Designing a minibinder against a DUF1257 domain-containing protein

The target, a DUF1257 domain-containing protein from Leptolyngbyaceae: MPPRGHFSTLRTPITDPQLLILSLEQLGLTVEREGDVRGLGQTVKADVVAVLKGDYDIGWSRNADGGFDMIADLWGLSKFQNHEELIKSIYSQYKQNASLI

The starting design, a 91-residue minibinder: SDEEEIRELLRKIFPDSEEDAEELFDVIMAILNGEAGGLPQEFSKNGIHAMLHDKDAIILFLTTLQVNYEDEVENADEIFERLKAAVRRYQ

This is the structural model for those sequences.
């Protein structure tokens, strides 16, 4: 199957990968380091991966500016029930954890 | 203005593709103004174009923008909730 350009890379305000991992784990998500982000017909590597129940994952990789970019197949991910709430929960948990330090 | 704040946010998100940022901005503004007859089919080789085939994907994209930039834009929640409502109403 030919590769598809389904993955989007989006800049985020996340800068601390350990806080990101903690936040994902506090939400009950399975986390892989240096893992594969599943998309439609292909995968891409990311520094941190939230392994989701469906066929699509969310990843984060450090960018040239020192922060983290989110990497995901947004079309595939959008097929999750409550996908909007999932994204909000991840970043809310991260911001909460960052405020405690 | 709200429009300029959204444009600037999109440019921050897509720093390596000013064309994709401007195209997405134009699509969002067309949706908000009731001008578009449908969602875009494609507009680049990167993954942004694939997501624009589906309202749910656009909603997820807007939610991601909203949570990433809520602290940088004073009324970001109102802006992005308005955009998402417009996308949901679109046929």
């Amino acid at each position: 199957m030919p590769p598809r350009g389904h993955f989007s890379t989006l800049r985020t305000p996340i800068t601390d990968p350990q806080l990101l991992i903690l936040s994902l784990e506090q939400l009950g998500l399975t986390v892989e380091r240096e893992g594969d982000v599943r998309g439609l017909g292909q995968t891409v590597k990311a520094d941190v991966v939230a392994v989701l129940k469906g066929d699509y994952d969310i990843g984060w990789s450090r960018n040239a500016d020192g922060g983290f970019d989110m990497i995901a197949d947004l079309w595939g991910l959008s097929k999750f029930q409550n996908h909007e709430e999932l994204i909000k929960s991840i970043y809310s948990q991260y911001k909460q954890n960052a405020s405690l330090i | 203005s709200d429009e300029e704040e959204i444009r600037e946010l999109l440019r921050k998100i897509f720093p390596d593709s000013e064309e994709d940022a401007e195209e997405l901005f134009d699509v969002i503004m067309a949706i908000l103004n009731g001008e578009a007859g449908g969602l875009p089919q494609e507009f680049s080789k990167n993954g942004i174009h694939a997501m624009l085939h589906d309202k749910d994907a656009i909603i997820l994209f807007l939610t991601t923008l909203q949570v990433n930039y809520e602290d940088e834009v004073e009324n970001a929640d109102e802006i992005f909730e308005r955009l998402k409502a417009a996308v949901r109403r679109y046929q």

The site combined a stretch near the target's N-terminus, from His6 to Pro13, with the strand residue Met70 and a helical surface running from Leu74 to Lys95. It offered exposed backbone, hydrophobic side chains such as Leu10, Leu74 and Ile87, and the charges of Glu84, Lys88 and Lys95. In the starting design, the binder's second strand met the N-terminal stretch, its third helix lay across the hydrophobic residues, and Lys84 and Arg88 on its fourth helix formed salt bridges with target Glu84.

All structures and binding effects described here were computed, and none was measured in an experiment. Each variant was made from the best design so far, called the parent, and compared with it. Substitutions always refer to the binder.

Variant 1. I13E, D54N and K84R together were predicted to weaken binding. In the parent, binder Ile13 touched target Leu10, the loop residue Asp54 lay against target Trp75 and paired with Lys79, and binder Lys84 paired with target Glu84. The variant could not be placed reliably on the target, so its contacts were unknown. A charge beside a leucine and the neutralized aspartate were both plausible costs. The starting design remained the parent.

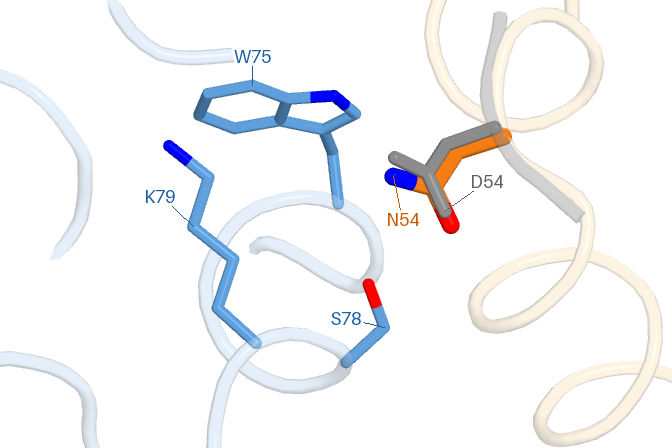
D54N near target Trp75, Ser78 and Lys79, with the old side chain in gray, the new one in orange and target residues in blue. Dashes in these pictures mark polar contacts in a single prediction; only those that persist from model to model count as bonds in the text.

Variant 2. With K12N, I13L and L60H, predicted affinity fell, and no dependable pose emerged. On the binder's first helix, Lys12 had only grazed target Arg11, while Ile13 touched Leu10. Binder Leu60, on the third helix, had nestled among target Leu74, Leu77, Ser78, His83 and Ile87. A polar ring probably suited that largely hydrophobic pocket poorly, although the other substitutions could have contributed.

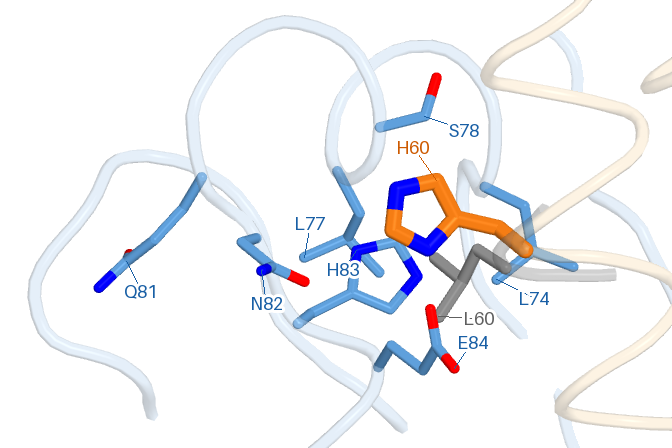
L60H among target Leu74, Leu77, Ser78, His83 and Glu84.

Variant 3. L60Q alone was expected to hurt, and it too left the binding geometry uncertain. This variant isolated binder position 60. Glutamine is close to leucine in size, but burying its amide costs hydrogen bonds to water. The result suggested that the pocket around target Leu77 and Ile87 preferred a nonpolar occupant, and Leu60 stayed.

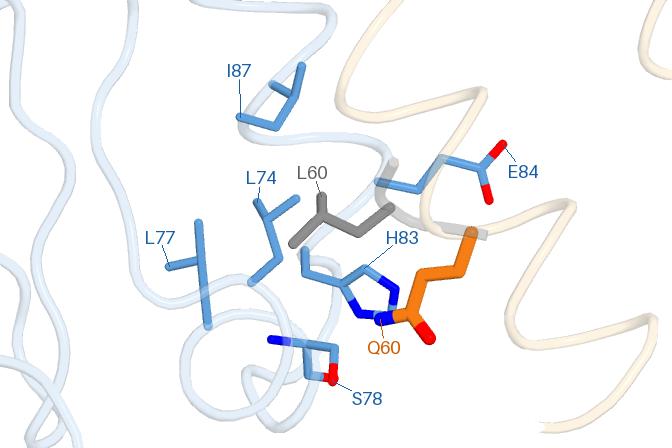
L60Q laid onto the parent's pose, with target Leu74, Leu77, His83 and Ile87.

Variant 4. The loop substitutions P15I, K45W and D54R were predicted to be deleterious. Binder Pro15 and Lys45 had been marginal to the interface, near target Arg11 and Gly5 respectively. Arginine at 54 reversed the charge facing target Lys79 and may have repelled it, but without a trustworthy model of the complex this remained a guess.

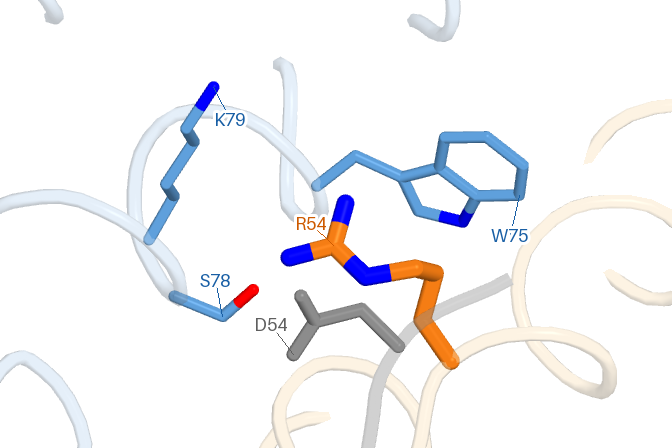
D54R beside target Trp75, Ser78 and Lys79.

Variant 5. G47Y and A50L, both in the binder's second strand, were predicted to diminish binding. Binder Gly47 had made backbone hydrogen bonds with target Phe7 and Ser8, and Ala50 had rested on target His6. Larger side chains may have crowded this close approach, though no reliable pose was available to show it. The pair was discarded.

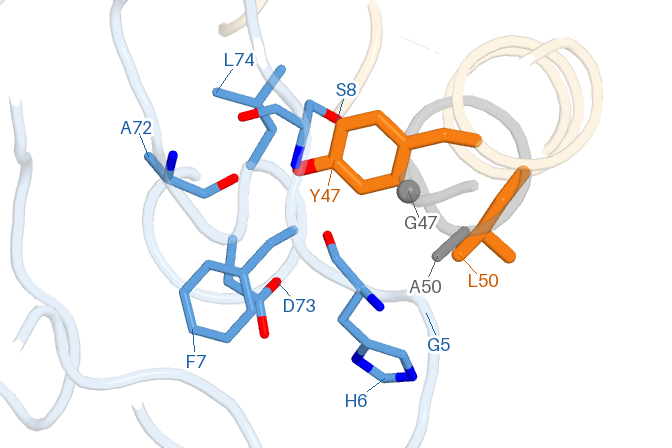
G47Y and A50L laid onto the parent's pose, near target His6, Phe7, Ser8 and Leu74.

Variant 6. G47M, D56L and F61L were predicted to be neutral as a set. The binder shifted, and Met47 lacked the glycine's backbone bonds. On the third helix, Leu56 packed against target Ser78, which the aspartate had only brushed, while Leu61 lost the phenylalanine's hold on target Leu10 and Leu74. Binder Asp54 left Trp75 and Lys79, but binder Ile59 and Thr64 reached target Glu84 and Tyr91. Gains apparently offset losses, and the parent was retained.

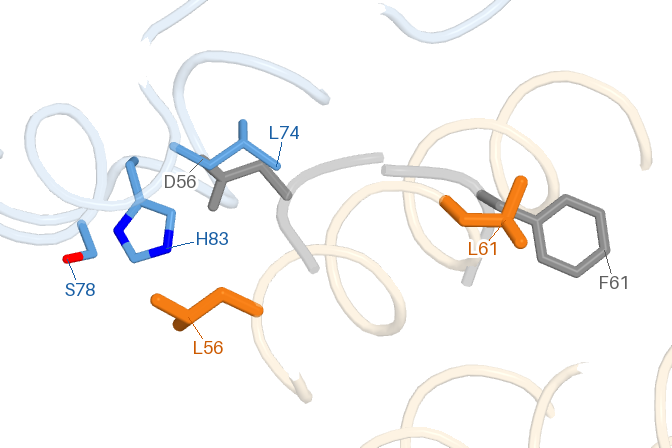
D56L and F61L near target Leu74, Ser78 and His83, with the old binder laid onto the new pose.

Variant 7. Predicted affinity was about unchanged by A57I and F61Y, both on the third helix. Binder Ile57 packed against target Leu74 and Trp75, which alanine had scarcely reached, and Tyr61 kept the aromatic contact with Leu10 and Leu74. The pose moved, exchanging the backbone bond from binder Gly47 to target Phe7 for bonds from binder His49 to Thr9 and Met51 to Ser8. With no net benefit, neither substitution was kept.

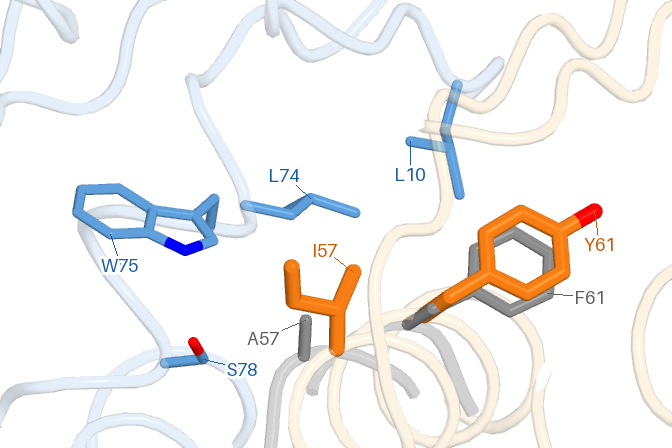
A57I and F61Y against target Leu10, Leu74, Trp75 and Ser78.

Variant 8. I48L with D54P was expected to hurt. The strand residue Ile48 had made only glancing contact with target Ser8. Proline at 54 removed the charge that had paired with target Lys79 and would have constrained the loop, while leucine favors strands less than isoleucine does. Either might have mattered, since the complex could not be modelled with confidence.

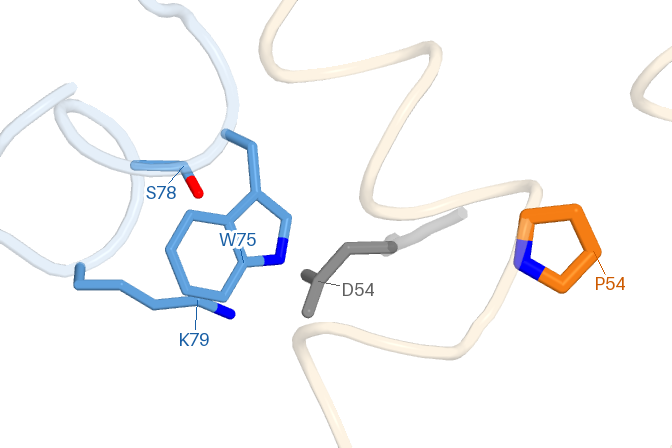
D54P laid onto the parent's pose, beside target Trp75, Ser78 and Lys79.

Variant 9. A57H, I59N and F61N were predicted to weaken binding, with no credible pose. Binder Ala57 and Ile59 had lain at the fringe of the contact, near target Leu74 and Glu84 respectively, whereas Phe61 had covered Leu10 and Leu74. All three substitutions made the third helix more polar, probably a poor match for those leucines. The starting design was still the parent.

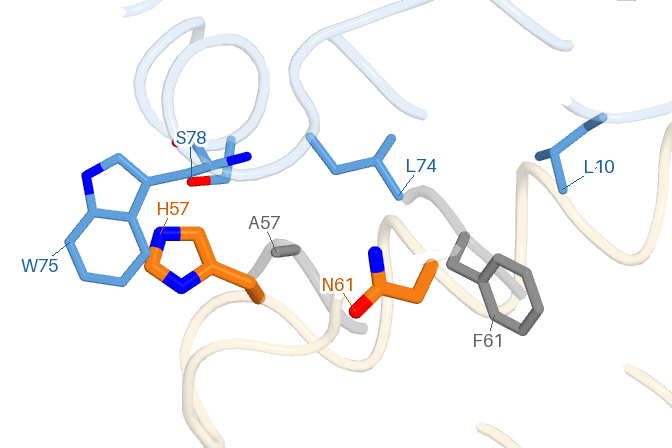
A57H and F61N near target Leu10, Leu74, Trp75 and Ser78.

Variant 10. With F43M, M51V and V67Q, predicted affinity rose sharply. Position 43, in the binder's first strand, had no stable target contact before or after. Binder Met51 had touched target Leu74, but in the shifted pose Val51 lay on His6 and Phe7 and made a backbone bond to Ser8. On the third helix, Gln67 packed against target Pro13 and Tyr91, where valine had met Lys88 and Tyr91. The strand pairing also moved, joining binder His49 to target Thr9 and Gly47 to Arg11. Valine's preference for strands may have supported this arrangement, but similar pairing had appeared in the neutral variant 7, so pairing alone did not explain the gain. No substitution could be credited individually, and all three entered the new parent.

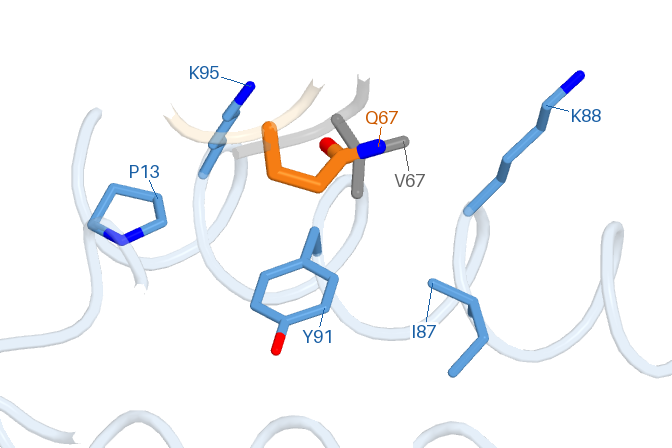
V67Q among target Pro13, Lys88, Tyr91 and Lys95.

Variant 11. E42F and A57S were predicted to boost binding further. Position 42, in the first strand, made no lasting target contact with either side chain, and binder Ser57 touched target Leu74 just as alanine had. Elsewhere, binder Leu39 reached target His6 and Gln67 gained a backbone hydrogen bond with target Lys95, while the Gly47 pairing and some packing were lost. The substituted residues' own contacts did not explain the improvement. Both were carried forward.

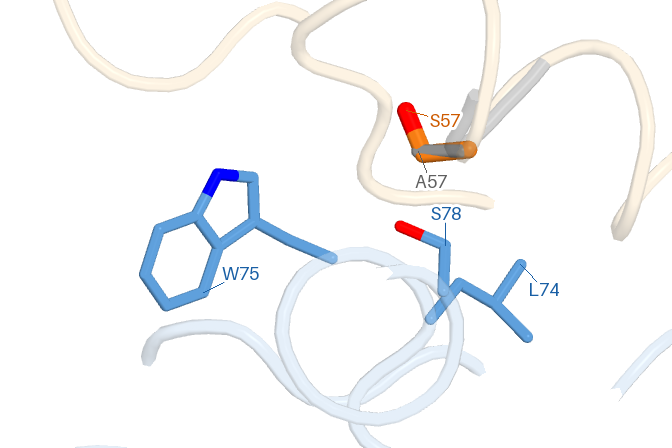
A57S beside target Leu74, Trp75 and Ser78.

Variant 12. L39F and S57R were predicted to be strongly deleterious. In its loop, binder Phe39 kept the leucine's contact with target His6 but lost Gly5. Binder Arg57 left target Leu74 to pack on Trp75 and bond to its backbone, bringing a positive charge close to target Lys79. The pose shifted, breaking the bond from binder Gln67 to Lys95 and the salt bridge from binder Lys84 to Glu84. Repulsion and bulk at 57 were plausible causes, though L39F could have shared the blame.

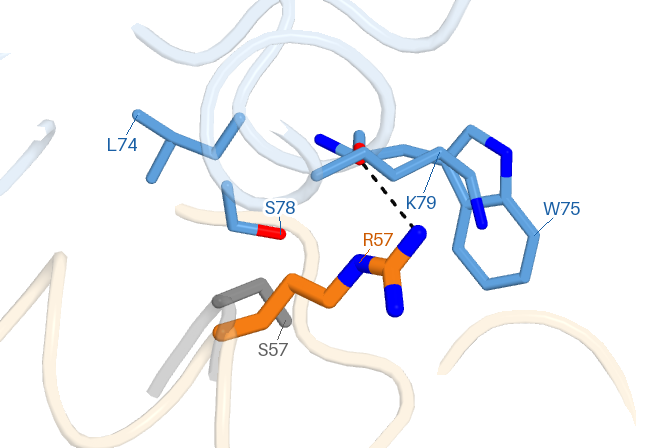
S57R near target Leu74, Trp75, Ser78 and Lys79.

Variant 13. Predicted affinity fell steeply with N46E, D56T and Q67I. In the loop before the second strand, Glu46 lost the backbone bond that asparagine had made with target Arg11. Binder Thr56 packed more closely on target Ser78 than aspartate had. Binder Ile67 still touched Pro13 and Tyr91 but lacked the hydrogen bond to Lys95. A new salt bridge from binder Glu70 to Lys95 did not compensate, suggesting that the lost hydrogen bonds were valuable. The parent stood.

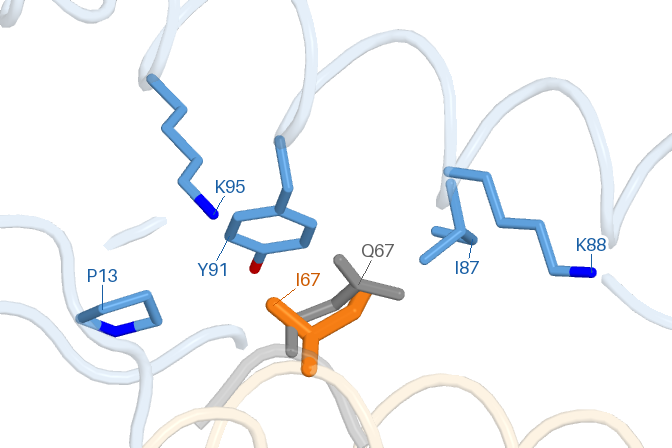
Q67I among target Pro13, Tyr91 and Lys95.

Variant 14. T63R and K84Q were predicted to weaken binding greatly. Binder Thr63, on the third helix, had hydrogen-bonded to target Glu84 while packing against it, Ile87 and Lys88. Arg63 formed a salt bridge with Glu84 but retained only the Ile87 packing. Binder Gln84 lost the lysine's salt bridge, and Gln67 lost its bond to target Lys95. Moving the positive charge to position 63 apparently could not replace the snug threonine and its neighboring lysine.

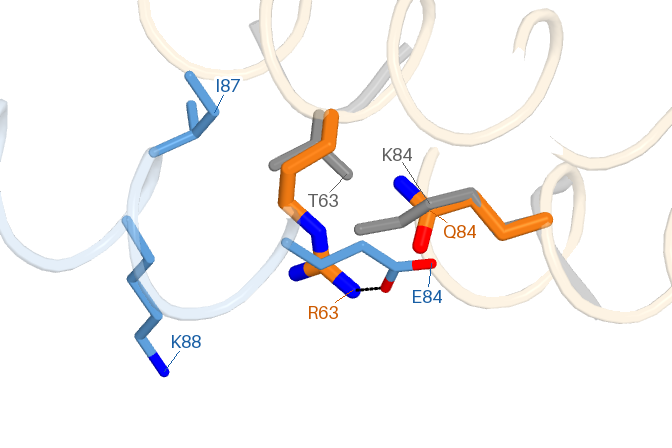
T63R and K84Q facing target Glu84, Ile87 and Lys88.

Variant 15. T64I alone was predicted to be neutral. On the third helix, isoleucine preserved threonine's packing against target Leu10 and Met70 and extended it to Ile87, and binder Phe61 regained Leu74. The position seemed to accept either branched side chain, but the additional hydrophobic contact brought no clear advantage. Thr64 stayed.

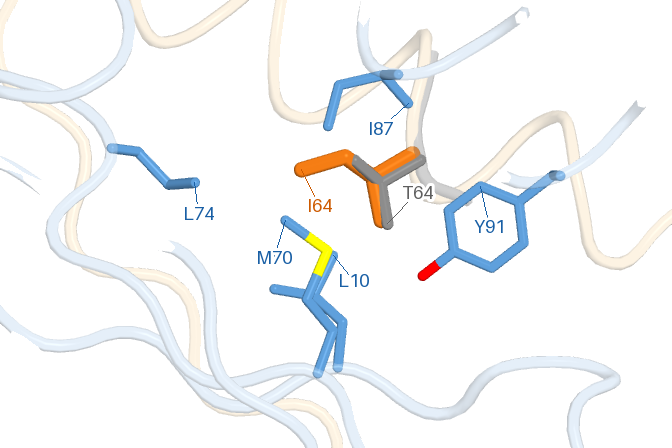
T64I among target Leu10, Met70 and Ile87.

Variant 16. S57T alone was predicted to strengthen binding. Binder Ser57 had touched target Leu74, and threonine reached Trp75 as well. Its extra methyl group probably filled a small space against these hydrophobic residues without adding charge. Isoleucine had made the same contacts in the neutral variant 7, but alongside F61Y and in another parent. This variant became the new parent.

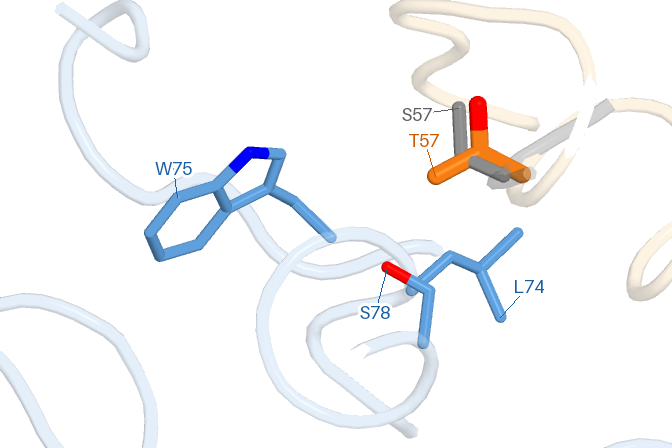
S57T against target Leu74, Trp75 and Ser78.

Variant 17. H49F, D56G and K84Q were expected to hurt. Binder Phe49 retained the backbone pairing with target Thr9, and position 56 remained peripheral, near target Ser78, although glycine may have loosened the helix. Binder Gln84 gave up the salt bridge to target Glu84, and binder Thr63 lost its hydrogen bond to the same residue. Weaker engagement of Glu84 was a reasonable explanation, though it was not isolated. The substitutions were dropped.

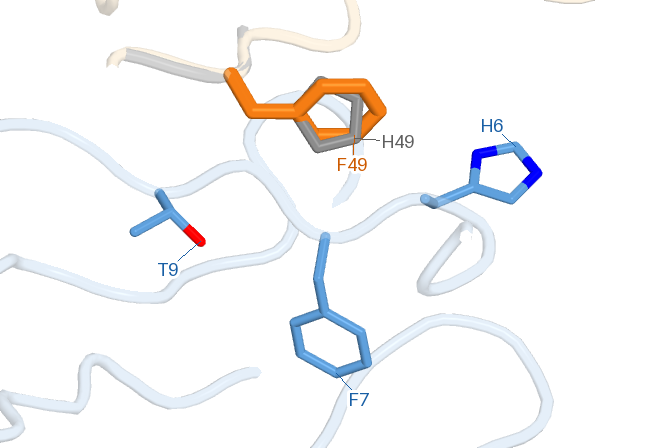
H49F near target His6, Phe7 and Thr9.

The best design overall was variant 16: SDEEEIRELLRKIFPDSEEDAEELFDVIMAILNGEAGGLPQFMSKNGIHAVLHDKDTIILFLTTLQQNYEDEVENADEIFERLKAAVRRYQ

It differed from the start by E42F, F43M, M51V, A57T and V67Q. Its predicted binding was far stronger, and its interface was modelled with confidence.

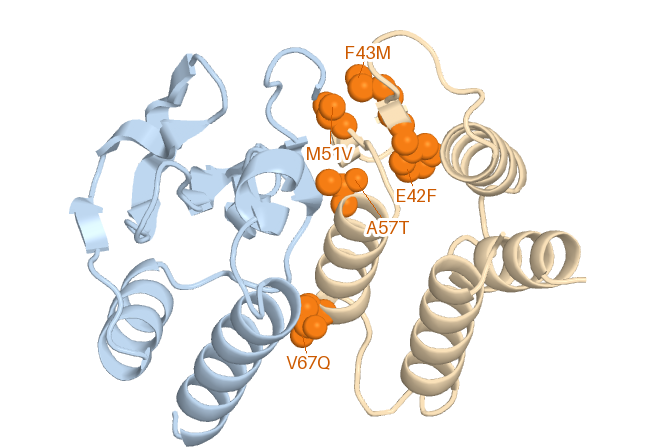
The final complex, with the target in pale blue, the binder in pale orange and the side chains that differ from the start as orange spheres.

The predictions favored a binder that paired a strand with the target's N-terminal stretch and laid a helix across the adjoining hydrophobic surface. Binder Asn46, His49 and Val51 supplied backbone bonds to target Arg11, Thr9 and Ser8, and binder Asn68 bonded to the backbone of Arg11 and Thr12. On the helix, the clearest preferences were for leucine over glutamine at 60 and threonine over serine at 57. Binder Phe61 covered target Leu10, and position 64 accepted threonine or isoleucine against Leu10 and Met70.

At the polar edge, the favored design used Gln67 to pack on target Tyr91 and bond to Lys95, and surrounded target Glu84 with Thr63, Lys84 and Arg88. The predictions argued against a polar side chain at 60. Less directly, because these changes came in combinations, they also argued against arginine at 57 or 63, removing the charge at binder position 84, and giving up the hydrogen bonds at 46 and 67.